Interviewer: The target is a cold-shock protein from Actinomadura: MPAGKVLRFDGIKGRGLITPEEGGAAITVHANDLQGDKYMFRPGAAVSYDIEHGDHGSKAVNVRLLDGDSPAILYALPGEMRDEESTSGDVLSMDEFIQEVTELIIRSMSTLSAEQIMELRTHLARFARSHKWIQE

The starting nanobody, numbered sequentially along its chain, is: QVKLQQSGGGLVQPGGSLRLSCAASESLSKFNILGWYRQAPGNQRELVATIFDDGDLWYADSVKGRFTISRDNAKNTVYLQMNNLEPGDTAVYYCNLLRESDDDSHSNYWGQGTQVTVSS

Predicted starting complex, target first:
């Protein structure tokens, strides 16, 4: 199975790139082809994937994290989760999400008005909630 | 057909500088990712630097702070400025432009390669 490292994943555009371990051109991946929490696919993360060939090129599919952080949790049944025991993963509360997104927008899009920033972050929060990226 | 014409390599002493150029036969705006790769003898081709379609840049750790990728849209050209060159930078350098299609697939277009030799 091909393996590689995440070069970048843009959660807003739902698109990223993987650098193959064997070398050669970076290959694209879309959010729908990630297996697992998309926030875990940070730059440098080791992944395995399959290559799907289309008429005009290729993309990575069935992308999953290789490794190390996965084997841990044999004492927990699937679907059972305790908030105070969730020490892995970067799961944000609504308040934390709003704070971090607001700072990101301010630092990266300095020409937006405060009104535009507030409107944009509201849409982003609704989108993130619909995908269960945040804890209420 | 998309054609990429590279220039700018050569022989240089350690500590020296070179600028690689990669001229595309089409507008750079038609590509989503612009990048430079290199391949030393006996090694696999590795990514060195990238411009993403939102303008963010990425560099391999081995060249960070020494290499700069840039673009000139008027000339349809991608550049790699290489400063403080080391013998370990000796390789054939390839530009690569990536274009995504409407069907979510992508194509890679490669330049012909440019030899860079840093003599010890």
């Amino acid at each position: 199975m091909p393996a590689g490292k995440v070069l970048r994943f843009d959660g807003i555009k739902g698109r990223g790139l993987i650098t193959p371990e064997e070398g050669g051109a970076a290959i694209t991946v879309h959010a729908n082809d990630l297996q697992g929490d998309k926030y875990m696919f940070r730059p440098g993360a080791a992944v395995s994937y399959d290559i799907e060939h289309g008429d005009h090129g290729s993309k990575a599919v069935n992308v999953r994290l290789l490794d190390g952080d996965s084997p841990a949790i044999l004492y927990a049944l699937p679907g059972e989760m305790r908030d105070e025991e969730s020490t892995s993963g970067d799961v944000l509360s609504m308040d934390e999400f709003i704070q971090e997104v607001t700072e990101l927008i301010i630092r990266s899009m300095s020409t937006l008005s405060a009104e535009q920033i507030m409107e944009l972050r509201t849409h982003l929060a609704r989108f993130a909630r619909s995908h269960k990226w945040i804890q209420e | 057909q998309v054609k990429l014409q590279q220039s700018g390599g050569g022989l240089v002493q350690p500590g020296g500088s070179l600028r690689l150029s990669c001229a595309a036969s089409e507008s750079l705006s038609k590509f989503n990712i612009l990048g430079w790769y290199r391949q030393a003898p006996g090694n696999q081709r590795e990514l060195v630097a990238t411009i993403f379609d939102d303008g963010d840049l990425w560099y391999a750790d081995s060249v960070k702070g020494r290499f700069t990728i840039s673009r000139d849209n008027a000339k349809n050209t991608v550049y790699l400025q290489m400063n403080n060159l080391e013998p370990g930078d000796t390789a054939v350098y390839y530009c690569n432009l990536l274009r995504e299609s409407d069907d979510d697939s992508h194509s890679n277009y490669w330049g012909q390669g440019t030899q860079v030799t840093v003599s010890s």

Designer: All structures and outcomes here are computed, with each change's effect inferred from a model of the interface rather than measured.

Interviewer: Rank the binder with F52T and D103L against the starting baseline. Which binds more strongly?

Designer: The baseline, by prediction. The binder's Phe52, in CDR2, rests against the target's Leu7, Arg8 and Leu17, while Asp103 in CDR3 only grazes target His56. The candidate has no reliable placement. Threonine may be too small to replace the ring, though the swaps can't be separated.

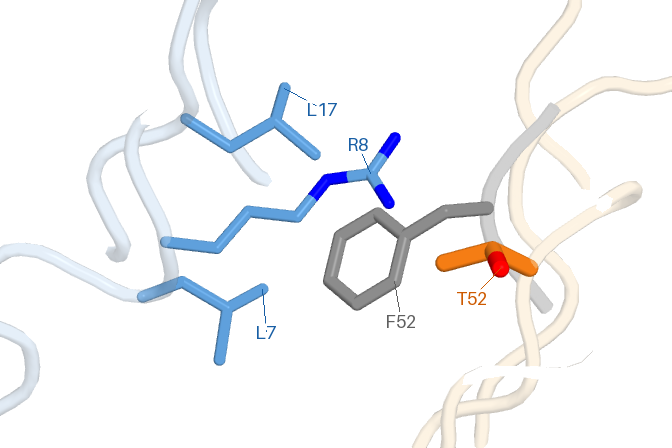
F52T beside target Leu7, Arg8 and Leu17, with the old side chain gray, the new one orange and the target blue. In every panel, a dashed line is a polar contact in that particular model; only those that persist from model to model count as bonds in the text.

Interviewer: What happens to binding with T50E and S107K?

Designer: It likely goes down. The binder's Thr50 only brushes target Leu7, and its Ser107 brushes target His56. Both become longer and charged, and the model settles on no clear arrangement. Such light contacts don't explain the loss.

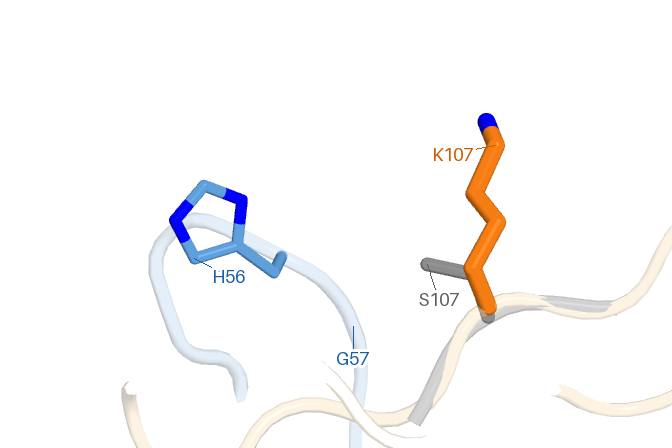
S107K near target His56 and Gly57, overlaid on the earlier pose.

Interviewer: Following F52Q and H106P, how does the binder compare?

Designer: It is predicted to bind worse, with its position uncertain. His106 in CDR3 lies against target Ile27, Thr28 and Ser58 and hydrogen-bonds to the last two, including a link between backbones with Ser58. Proline lacks a backbone NH and could disrupt that link, but the Phe52 ring is gone too.

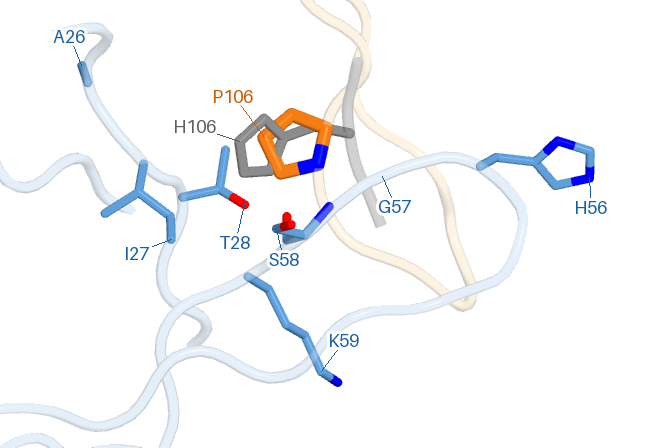
H106P near target Ile27, Thr28 and Ser58, overlaid on the earlier pose.

Interviewer: Do D53R and S105N push affinity up or down?

Designer: Far down, the model suggests, and it finds no dependable pose. The binder's Asp53 forms a salt bridge with target Lys13, so arginine might bring repulsion. Ser105 touches target Gly57, and asparagine's effect there is unknown.

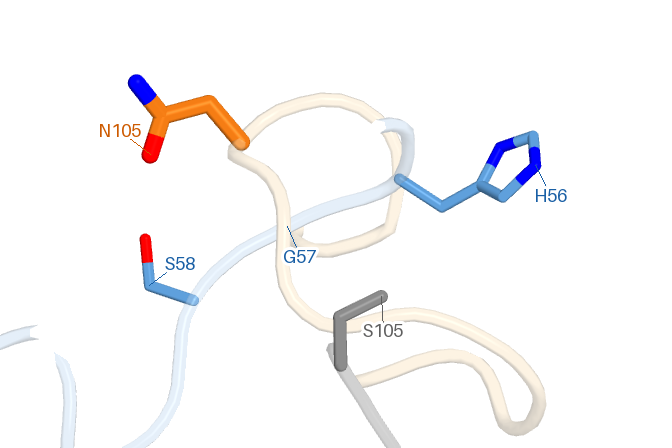
S105N near target His56, Gly57 and Ser58, overlaid on the earlier pose.

Interviewer: Would D104G with S105Y make a stronger or weaker binder?

Designer: Stronger, in the prediction. Where serine touched only Gly57, Tyr105 spreads across the target's Glu52, Gly54 and His56 through Lys59, and hydrogen-bonds to Glu52. Gly104 trades aspartate's packing on target His30 for a backbone hydrogen bond, and the binder's Glu100 also bonds to His30. Glycines leave a surface open, which plausibly suits a flat ring. Both swaps enter the baseline.

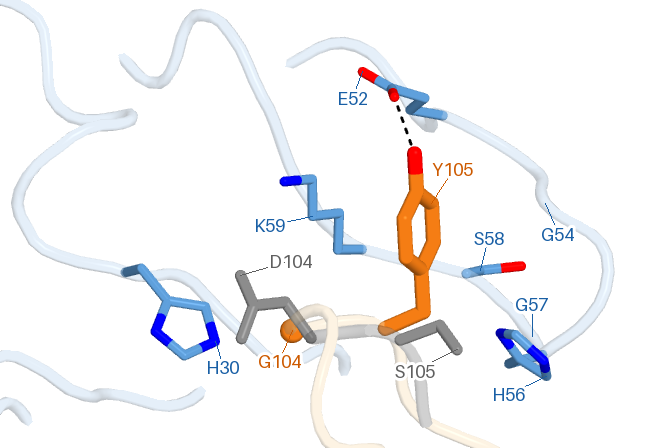
S105Y and D104G with target His30, Glu52, Gly54 and His56 through Lys59.

Interviewer: Do D56G and S101G help or hurt?

Designer: They are expected to hurt. In this baseline, the binder's Asp56 in CDR2 has a salt bridge with target Arg8, which glycine can't make. Position 101 loses its contact with target His56 and just skims Arg15. The binder's Tyr105 also leaves His56, and its Asn108 leaves Ala25, so the cost may be spread around.

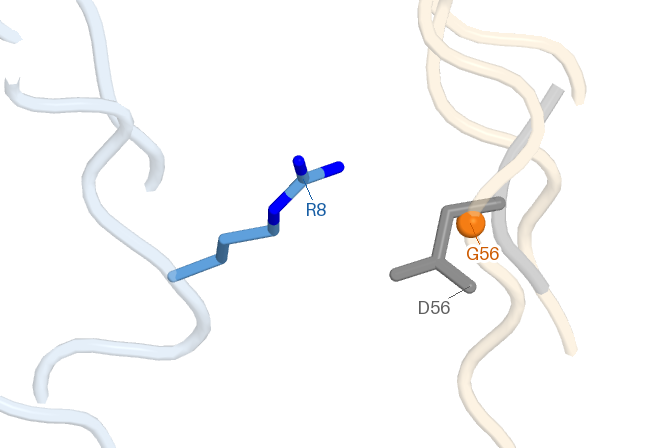
D56G beside target Arg8.

Interviewer: Rank F52I with D54N against the baseline.

Designer: The baseline is predicted to bind far more strongly, and the candidate can't be placed with confidence. The binder's Asp54 pairs with target Arg8, despite sitting near the similarly charged Asp10. Asparagine removes that charge, while isoleucine replaces the flat Phe52 ring with a branched chain. Either could be responsible.

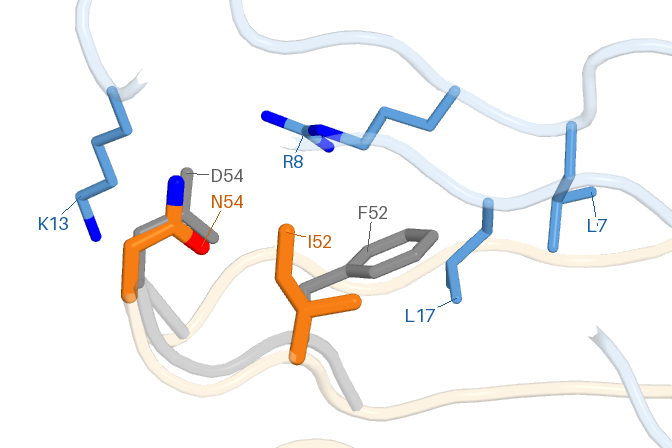
F52I and D54N with target Leu7, Arg8, Lys13 and Leu17.

Interviewer: What happens to binding with D103T and H106L?

Designer: It likely falls. Position 103 stays peripheral, moving from target His56 to Lys59. Leu106 keeps the packing on target Ile27 and Thr28 and the backbone link to Ser58, but loses histidine's other hydrogen bonds. The binder's Gln44, Arg45 and Leu98 also lose contacts with Gly23, Gly24 and Thr28 respectively, suggesting a shifted fit.

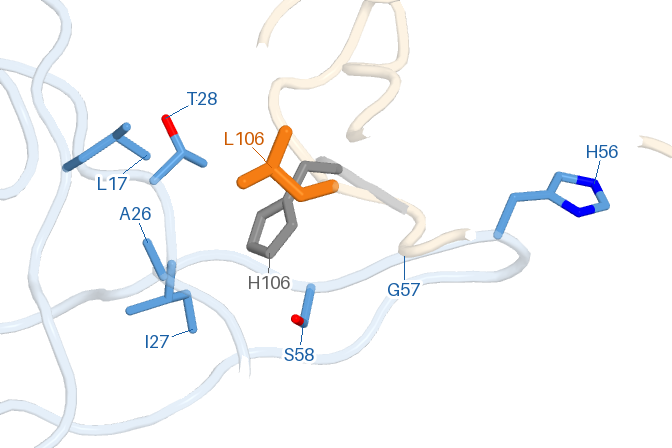
H106L beside target Ile27, Thr28 and Ser58.

Interviewer: Following D54L and D56S, how does binding compare?

Designer: It is modelled as worse. Both salt bridges to target Arg8 disappear: Leu54 makes no lasting contact, and Ser56 hardly reaches the arginine. Contacts with target Leu7, Glu22 and His30 are lost elsewhere. I infer that Arg8 favors an acidic partner.

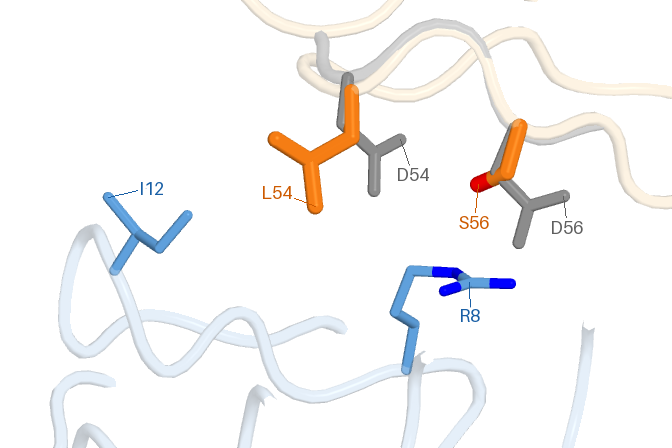
D54L and D56S near target Arg8 and Ile12, with the old binder overlaid on the new pose.

Interviewer: Do Y105D and N108L push affinity up or down?

Designer: Sharply down, by prediction, with no trustworthy pose. Aspartate removes the broad ring and may put a negative charge near target Glu52. The binder's Asn108 lies against target Ala25, and leucine's share of the loss is unclear.

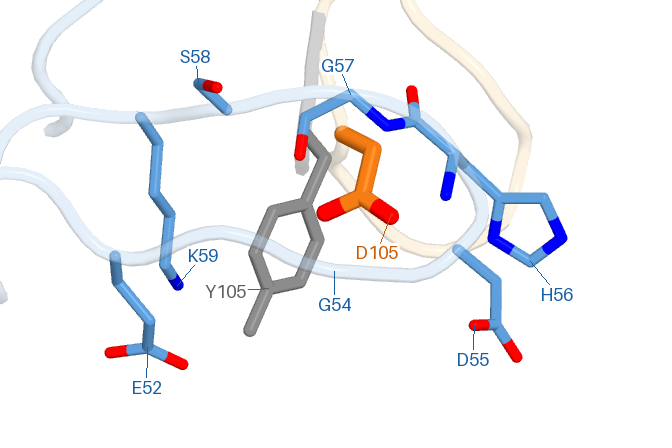
Y105D near target Glu52 and Gly54 through Lys59, overlaid on the earlier pose.

Interviewer: Would Y105F with H106A be stronger or weaker?

Designer: Much stronger, as modelled. Phe105 gives up the hydrogen bond to target Glu52 but covers the same surface, plus His53. Ala106 loses histidine's side-chain hydrogen bonds and the Ile27 contact, yet still touches Thr28 and keeps the backbone link to Ser58. Perhaps the smaller neighbor lets the ring settle better, though neither swap appears alone. This becomes the baseline.

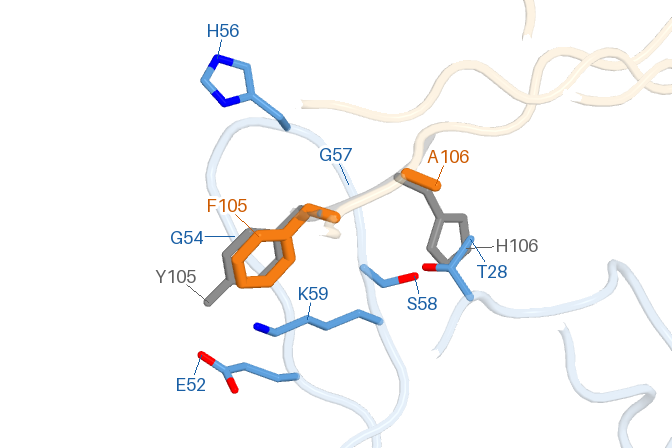
Y105F and H106A with target Thr28, Glu52, Gly54 and His56 through Lys59.

Interviewer: Do F52L and D56K help or hurt?

Designer: They hurt predicted binding badly. Leu52 keeps contact with target Arg8 but loses Leu7 and Leu17, so being hydrophobic may not be enough. The binder's Asp56 only grazes Arg8 in this baseline, and lysine finds no stable partner.

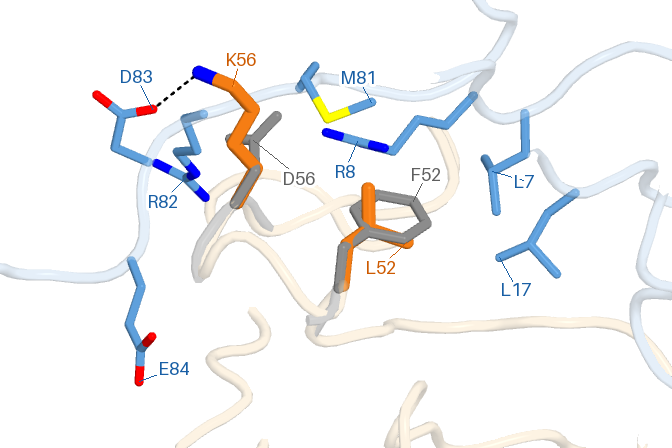
F52L and D56K with target Leu7, Arg8, Leu17 and Met81 through Glu84, with the old binder overlaid on the new pose.

Interviewer: Rank D56P with S101N against the baseline.

Designer: The baseline appears stronger in the model. Pro56 skims target Arg8 much as aspartate did, while Asn101 has less contact with target His56 than serine had. The binder's Asp103 gains a backbone hydrogen bond to Lys59, so the contacts only partly explain the decline.

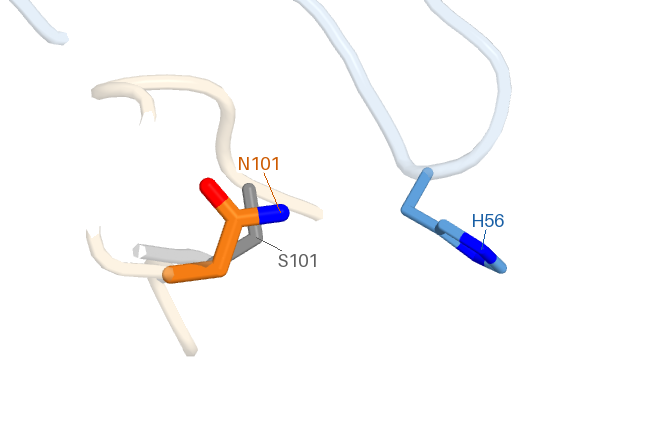
S101N beside target His56.

Interviewer: What happens to binding with F52Q and G104S?

Designer: It likely drops a long way. Gln52 retains only target Arg8, losing both leucines, and the binder's Asp54 loses its salt bridge to that arginine. Gly104, whose backbone now hydrogen-bonds to target Thr28, becomes a serine that rests on His30 instead. Both regions give something up.

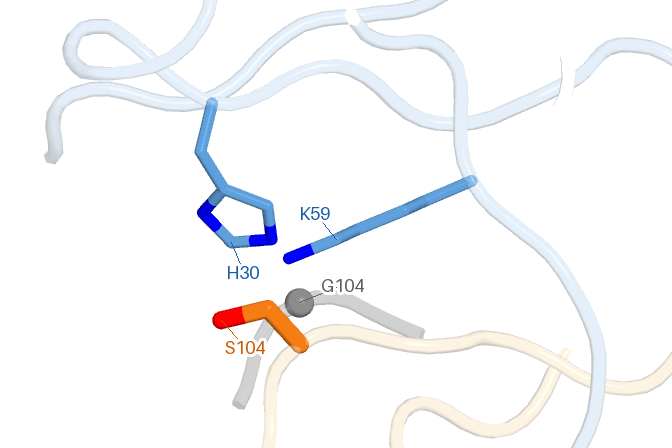
G104S near target His30 and Lys59.

Interviewer: Following I33T and A106G, how does the binder compare?

Designer: It is predicted to bind better. Thr33 in CDR1 touches target Leu17, as isoleucine did. Gly106 drops the Thr28 contact but preserves the backbone link to Ser58. Neither position gains a contact, so the reason is unclear. Both swaps are kept.

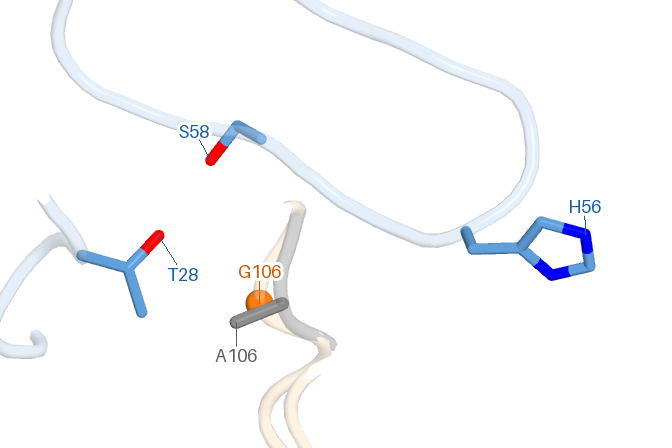
A106G near target Thr28, His56 and Ser58.

Interviewer: Which design comes out best overall?

Designer: That candidate, carrying I33T, D104G, S105F and H106G. It has a confidently modelled interface and far better predicted binding than the start.

Its sequence is: QVKLQQSGGGLVQPGGSLRLSCAASESLSKFNTLGWYRQAPGNQRELVATIFDDGDLWYADSVKGRFTISRDNAKNTVYLQMNNLEPGDTAVYYCNLLRESDDGFGSNYWGQGTQVTVSS

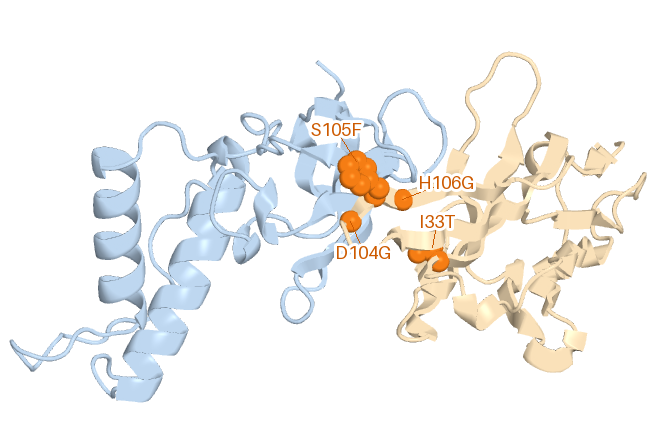
The final complex, with the target pale blue, the binder pale orange and side chains changed from the start as orange spheres.

Interviewer: What does this target want from a binder?

Designer: The predictions favor two aromatic anchors: Phe52 against target Leu7, Arg8 and Leu17, and Phe105 across the target's Glu52 to Lys59 stretch. Glycines at binder positions 104 and 106 suit the second anchor, with their backbones bonding to target Thr28 and Ser58. The binder's Asp54 and Glu100 supply acidic partners for Arg8 and Arg15.

Framework residues, never varied here, complete the modelled interface. Leu47 and Trp58 cover target Leu7, while Tyr37, Gln44, Arg45 and Trp110 meet the loop from Glu22 to Ala26.

The predictions argue against replacing Phe52, removing the ring at 105, putting proline at 106, or stripping the CDR2 aspartates. Because the swaps come in pairs, each of these single-position lessons remains an inference.